# Redesigning a minibinder against a Clostridiales UPF0102 protein

The target was UPF0102 protein DDW86_08000, from a Clostridiales bacterium.

Target sequence: MNQRKGENRILSTYRRELGKWGEEQACQYLIRQGYRIVYRNYRCPFGEVDIIASGEDQLVFAEVKTRTSTAFGTPAQAVNRKKQSRYRKAALCFLQDRHWKNASCRFDILEVFVRPDSSFHIHHIPNAYGV

Starting binder: MSEAERVRALAERLAERNLPRLRGRRRRLTVDPVYIIQGPDGNTYYVLVMAKDDDGKPLPFFGKIRLDDGRLLAIRSFRRDDDFRVE

All the structures and binding changes described here were computed, and none was measured in an experiment.

Round 1. Y46Q and L48F changed the binder's second strand, where Tyr46 rested against target Arg88 and Leu48 against target Leu92 and Gln96. Following these substitutions, predicted binding was reduced, so the starting design remained the current lead. The variant had no reliable placement on the target. Glutamine may have offered too little greasy surface, or phenylalanine may have fitted poorly.

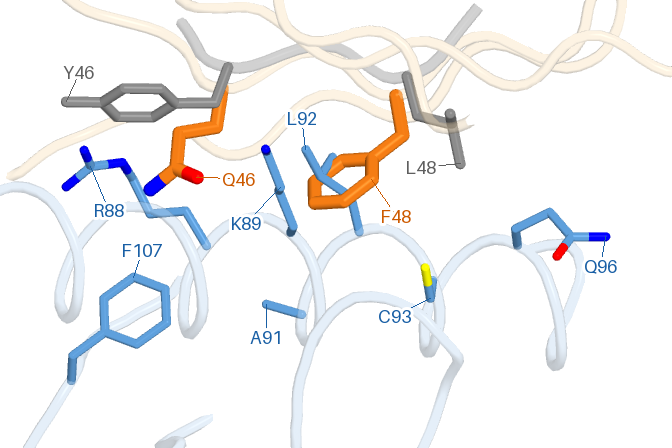
L48F and Y46Q overlaid on the earlier pose near target Arg88, Leu92 and Gln96, with old side chains gray, new ones orange and target residues blue. Throughout, dashed lines are the polar contacts of just the one model drawn; the text goes by what most predictions agree on, which may be fewer bonds.

Round 2. A4F enlarged a residue in the binder's first helix that had no steady contact with the target. With it in place, the binder was predicted to bind far better, and it became the current lead. Phe4 lay against target Asn102, and binder Gln38 gained a hydrogen bond to Ser104. The ring probably reached a surface that alanine was too short to cover.

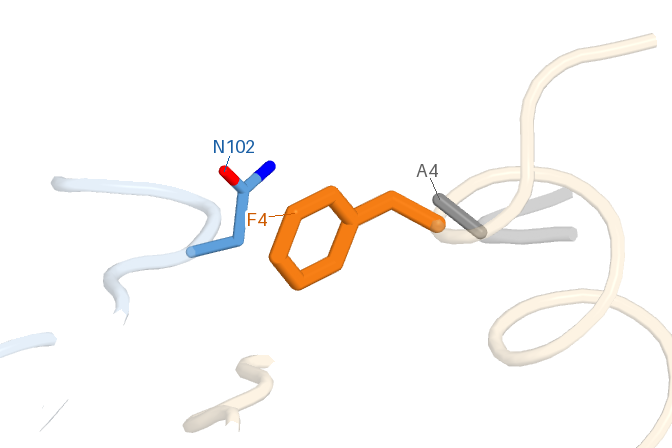
A4F beside target Asn102.

Round 3. F62S replaced a third-strand ring that touched target Phe46, Lys89 and Leu92, while D82W changed a loop residue with no lasting contact. The modelled complex was far weaker than the current lead's. No dependable pose emerged. Serine cannot fill the space of a phenylalanine, which may explain the loss, though the tryptophan could have contributed.

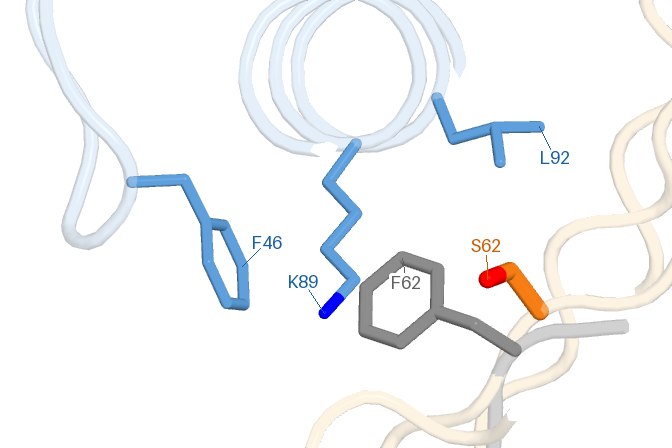
F62S overlaid on the earlier pose near target Phe46, Lys89 and Leu92.

Round 4. Y46F, V47A and L48Q ran along the second strand. Tyr46 hydrogen-bonded to target Arg88 and touched Val131, Val47 grazed Leu92, and Leu48 met Leu92 and Gln96. The target was expected to find this variant a much looser partner. Its placement was uncertain, perhaps because polar glutamine suited the greasy Leu92 poorly or because trimming Val47 unsettled the strand.

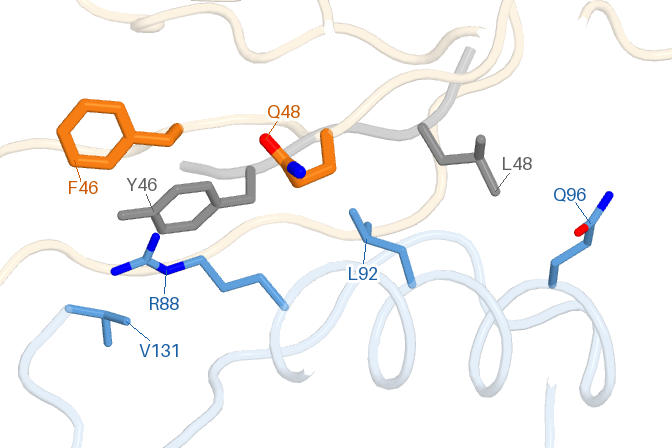
Y46F and L48Q overlaid on the earlier pose near target Arg88, Leu92, Gln96 and Val131.

Round 5. Y35L, M50L and D81Y came together. First-strand Tyr35 lay against target Leu95, Gln96, His99 and Trp100, while Met50 only brushed Gln96 and Asp81 brushed Phe46 and Lys89. After these substitutions, predicted binding fell sharply. The model could not settle on a complex. Tyr35 had the most contact to lose, but its effect could not be separated from the others.

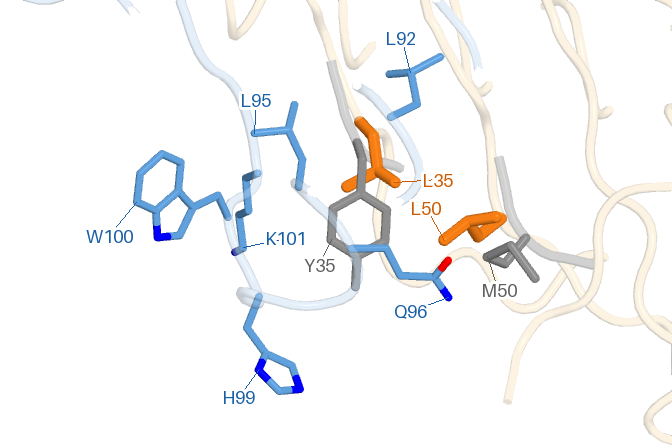
Y35L and M50L near target Leu95, Gln96, His99 and Trp100.

Round 6. R8Q, I36Q and V47S altered Arg8, which grazed target Lys101, Ile36, whose backbone hydrogen-bonded to Lys101 and Ala103, and Val47, which grazed Leu92. With these in place, the binder was predicted to bind far worse. There was no trustworthy pose. Isoleucine and valine favor strands, so replacing both may have loosened the sheet that presented those backbone bonds.

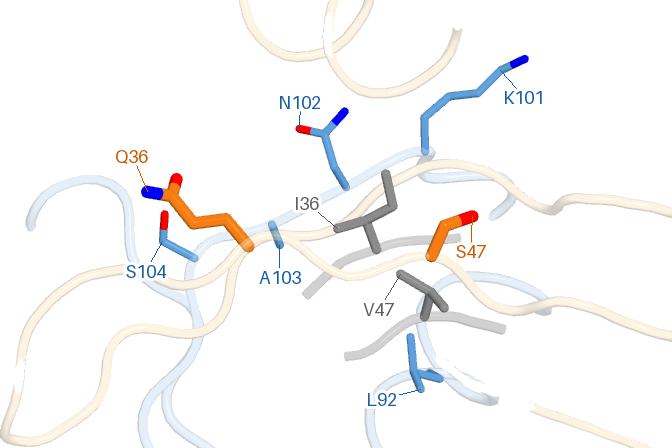
I36Q and V47S overlaid on the earlier pose near target Leu92, Lys101 and Ala103.

Round 7. Y35A removed the ring beside target Leu95, Gln96, His99 and Trp100, and V47N changed the valine at the edge of Leu92. The computed complex bound much less tightly than the current lead's. It lacked a convincing pose. Alanine offers little packing and no side-chain hydrogen bond, and asparagine is a poor strand former, so either could have been responsible.

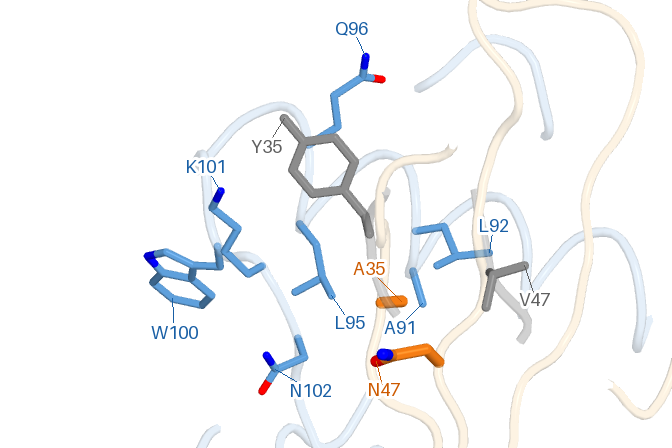
Y35A and V47N overlaid on the earlier pose near target Leu92, Leu95, Gln96 and Trp100.

Round 8. F4E, Y35F and D82N changed the ring on target Asn102, the tyrosine spanning Leu95 to Trp100, and a loop aspartate with no steady contact. The prediction made this a far looser partner for the target. No clear binding arrangement remained. Giving up the Phe4 ring was a plausible cause, given round 2, although Tyr35 also lost its hydroxyl.

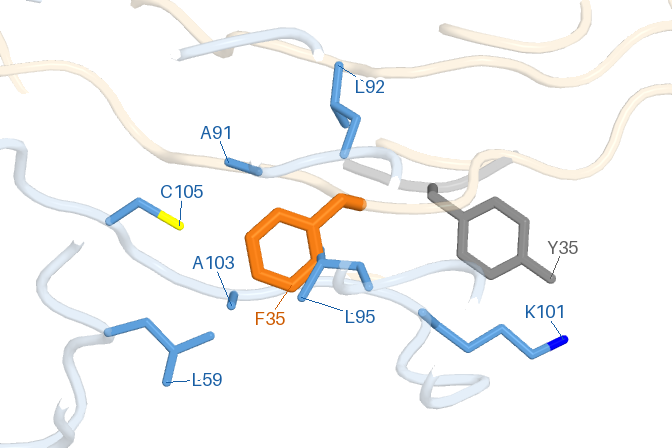
Y35F overlaid on the earlier pose near target Leu92, Leu95 and Lys101.

Round 9. I36A, L48W and F62L touched each strand of the binding face. Ile36 paired with the backbone of target Lys101 and Ala103, Leu48 met Leu92 and Gln96, and Phe62 met Phe46, Lys89 and Leu92. Following these substitutions, predicted binding was greatly reduced. The variant could not be placed reliably. Enlarging one neighbor of Leu92 while shrinking another may have spoiled the fit.

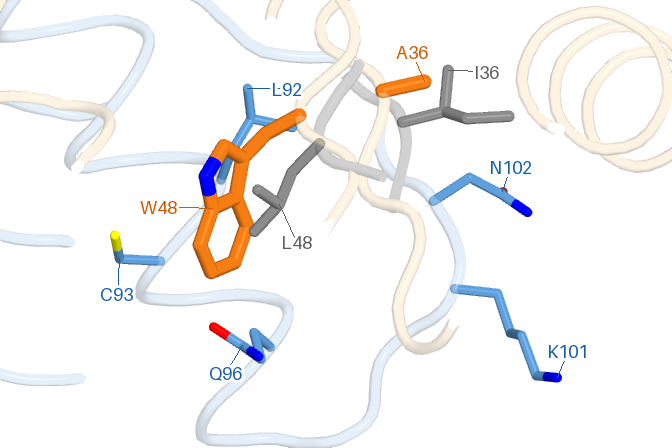
I36A and L48W overlaid on the earlier pose near target Leu92, Gln96 and Lys101.

Round 10. F4L swapped the ring on target Asn102 for a branched chain, and V47S replaced the valine that skimmed Leu92. With this pair, the binder looked far worse in predicted binding. The pose was again unresolved. Leucine may not have matched the ring's flat surface, although every variant that replaced Val47 had also fared badly.

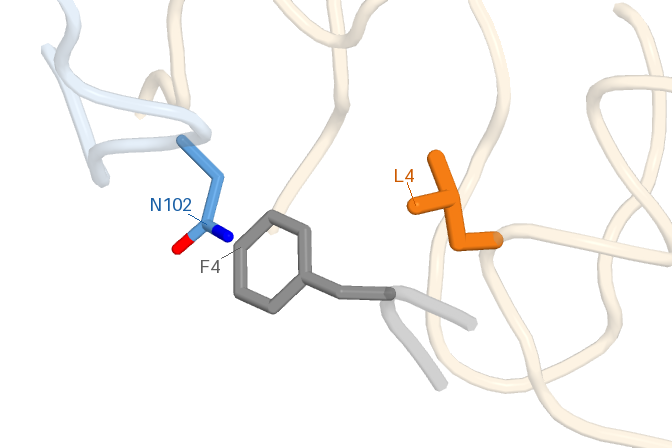
F4L overlaid on the earlier pose beside target Asn102.

Round 11. Q38R, Y46L and P60V were combined. Gln38 paired with the backbone of target Ala103 and Cys105 and hydrogen-bonded to Ser104, Tyr46 bonded to Arg88 and touched Val131, and Pro60 had no steady contact. The modelled complex was tighter, and this variant became the current lead. Arg38 kept the backbone pairing but lost Ser104. Leu46 gave up the hydrogen bond and nestled among Arg88, Leu92, Phe107 and Val131, while Val60 stayed clear of the target. A compact greasy side chain may have suited that patch, though no substitution was tested alone.

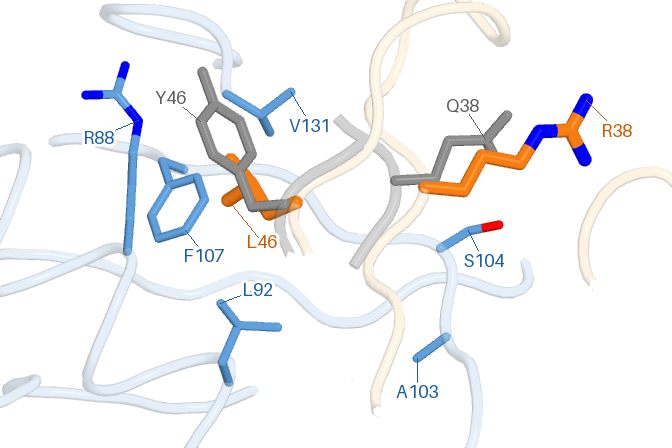
Y46L and Q38R near target Arg88, Leu92, Ser104, Phe107 and Val131.

Round 12. P40A, L46Y and L48V changed a loop proline on target Asn127, the leucine among Arg88, Leu92, Phe107 and Val131, and the leucine on Leu92 and Gln96. The target was predicted to find the result a much looser partner. No credible pose was found. Earlier leads had accommodated Tyr46, so the shorter valine or a more flexible loop probably contributed.

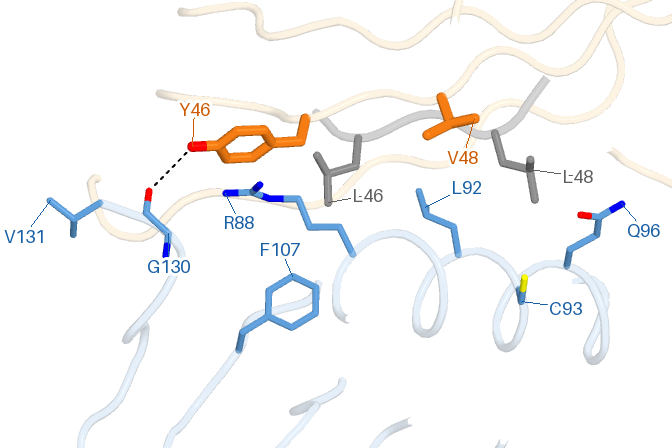
L46Y and L48V near target Arg88, Leu92, Gln96, Phe107 and Val131.

Round 13. Y35N replaced the ring touching target Leu95, Gln96, His99, Trp100 and Lys101, and R79D reversed the charge of a loop residue with no steady contact. Predicted binding was enhanced, and both substitutions passed into the current lead. Asn35 kept Leu95 and Gln96 and hydrogen-bonded to the Trp100 backbone, something the leucine, alanine and phenylalanine side chains tried there could not do. Asp79 just reached target Lys89, and binder Val60 and Phe78 gained contacts with Phe46 and Arg88, respectively. Either the new bond or the complementary charge could have helped.

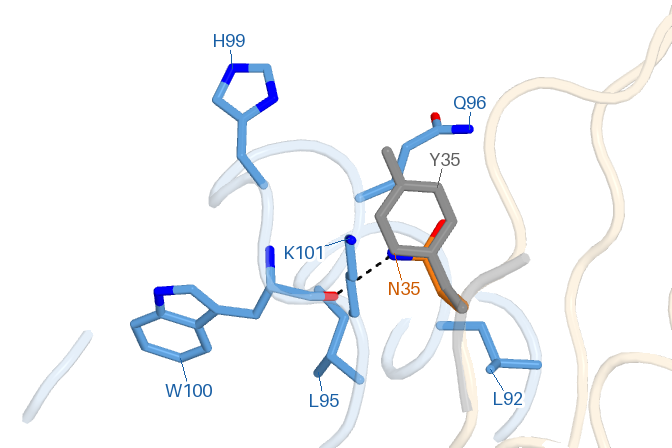
Y35N near target Leu95, Gln96 and Trp100.

Round 14. G39A added a methyl group to a loop glycine that lightly touched target Cys105 and Val131. With it in place, the binder was predicted to bind worse. Ala39 pressed against Val131 and binder Arg8 gained a hydrogen bond to Asn102, but binder Pro33 lost Gln96. The contacts did not clearly explain the result, though the loop may have needed glycine's backbone freedom.

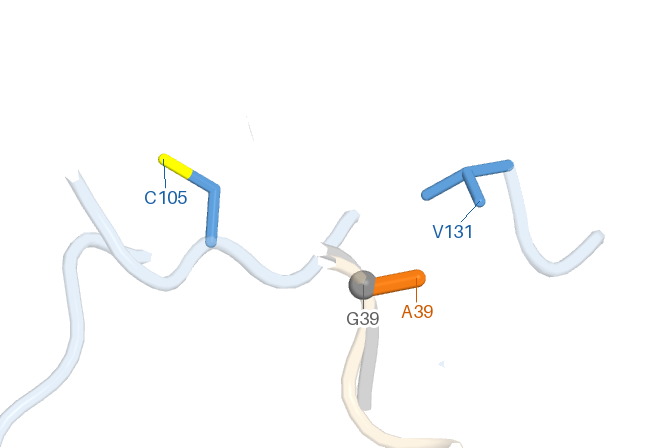
G39A near target Cys105 and Val131.

Round 15. F4Y, G39A and F78L changed the ring on target Asn102, the glycine near Cys105 and Val131, and a loop ring lying on Arg88, Lys89 and Leu92. The computed complex was far less tight than the current lead's. Tyr4 still met Asn102 and Ala39 met Val131, but Leu78 only skimmed Ser85, Arg88 and Lys89. Since G39A alone had cost less, thinner coverage of the target's helix plausibly added to the loss.

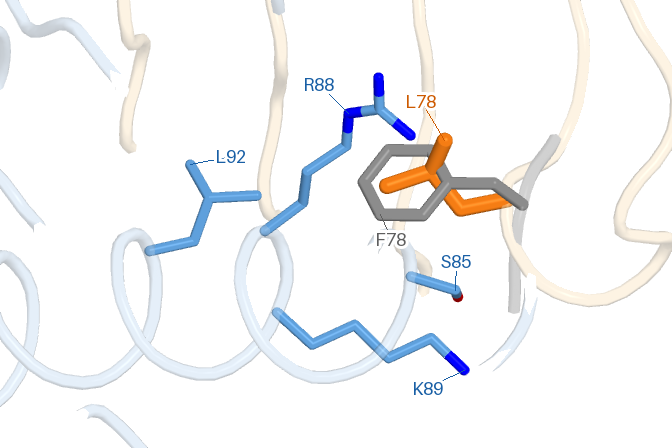
F78L near target Ser85, Arg88, Lys89 and Leu92.

Round 16. L48R put a charge in place of the second-strand leucine on target Leu92 and Gln96. The target was expected to find this a far looser partner. The model gave no reliable pose. Arginine probably sat badly against greasy Leu92, on a helix already carrying positive Arg88 and Lys89.

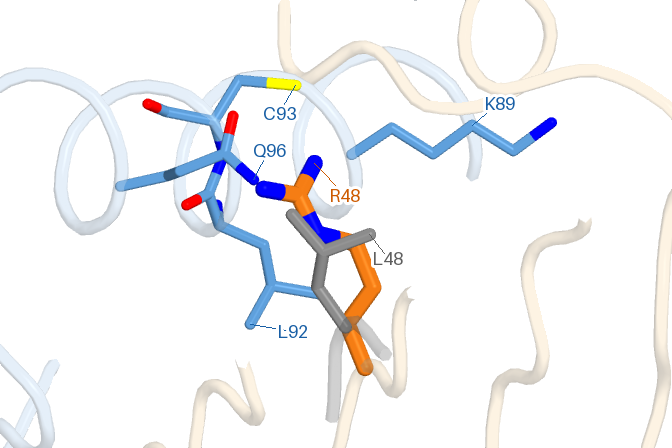
L48R overlaid on the earlier pose near target Lys89, Leu92 and Gln96.

Round 17. G39M lengthened the loop residue near target Cys105 and Val131, and L67V shortened a third-strand residue with no steady target contact. Following these substitutions, predicted binding dropped steeply. The placement was uncertain. Methionine may have strained a loop where even alanine had been unfavorable, although L67V could have disturbed the binder's fold.

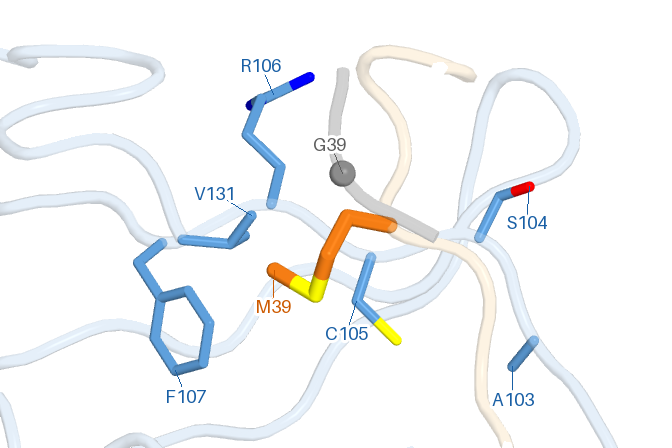
G39M overlaid on the earlier pose near target Cys105, Arg106 and Val131.

Round 18. D81Y replaced a loop aspartate that had no steady target contact in the current lead. With it in place, the binder was predicted to bind far worse. Tyr81 lay against target Phe46 and Lys89 and hydrogen-bonded to the latter, but binder Phe78 lost Arg88 and Lys89. The new contacts apparently came at the expense of better ones, and losing a negative charge near Lys89 may also have mattered.

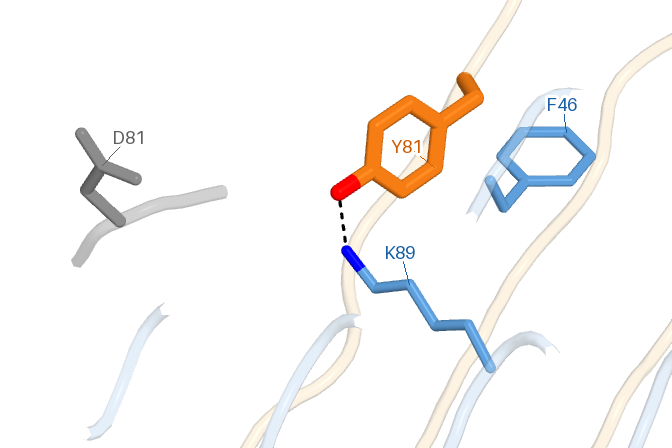
D81Y near target Phe46 and Lys89, with the old binder overlaid on the new pose.

The best design was the one from round 13, carrying A4F, Y35N, Q38R, Y46L, P60V and R79D. It had a confidently modelled interface and was predicted to bind far better than the starting binder.

Final binder: MSEFERVRALAERLAERNLPRLRGRRRRLTVDPVNIIRGPDGNTYLVLVMAKDDDGKPLVFFGKIRLDDGRLLAIRSFDRDDDFRVE

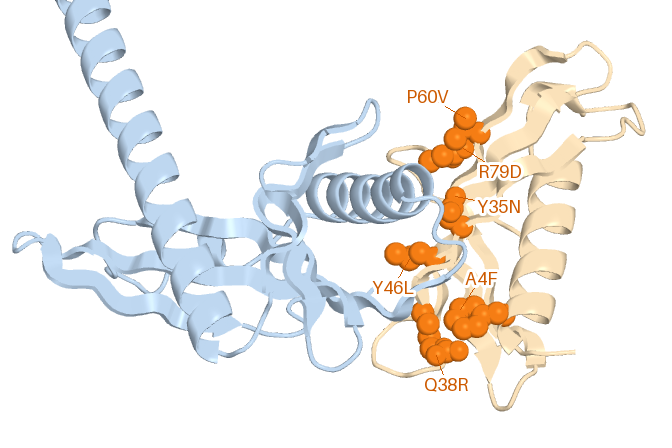
The final complex, with the target pale blue, the binder pale orange and side chains that differ from the start shown as orange spheres.

The predictions favored a binder that paired a strand with the target's backbone, through positions 36 and 38, while covering the helix around target Leu92 with greasy side chains. Binder Ile37, Leu46, Leu48, Phe62 and Phe78 supplied that cover, with Phe62 also reaching target Phe46. At the edges, the model favored phenylalanine at position 4 against target Asn102, and the best design had a small hydrogen-bonding residue at 35 beside Trp100 and an acidic one at 79 near Lys89. The choices at 35, 46 and 79 were supported only in combination with other substitutions.

The clearest things to avoid, according to the predictions, were arginine at binder position 48, a side chain in place of Gly39, and tyrosine at 81. Variants that replaced Ile36, Val47, Phe62 or Phe78, or tried other residues at 48, also fared poorly, though always alongside other changes.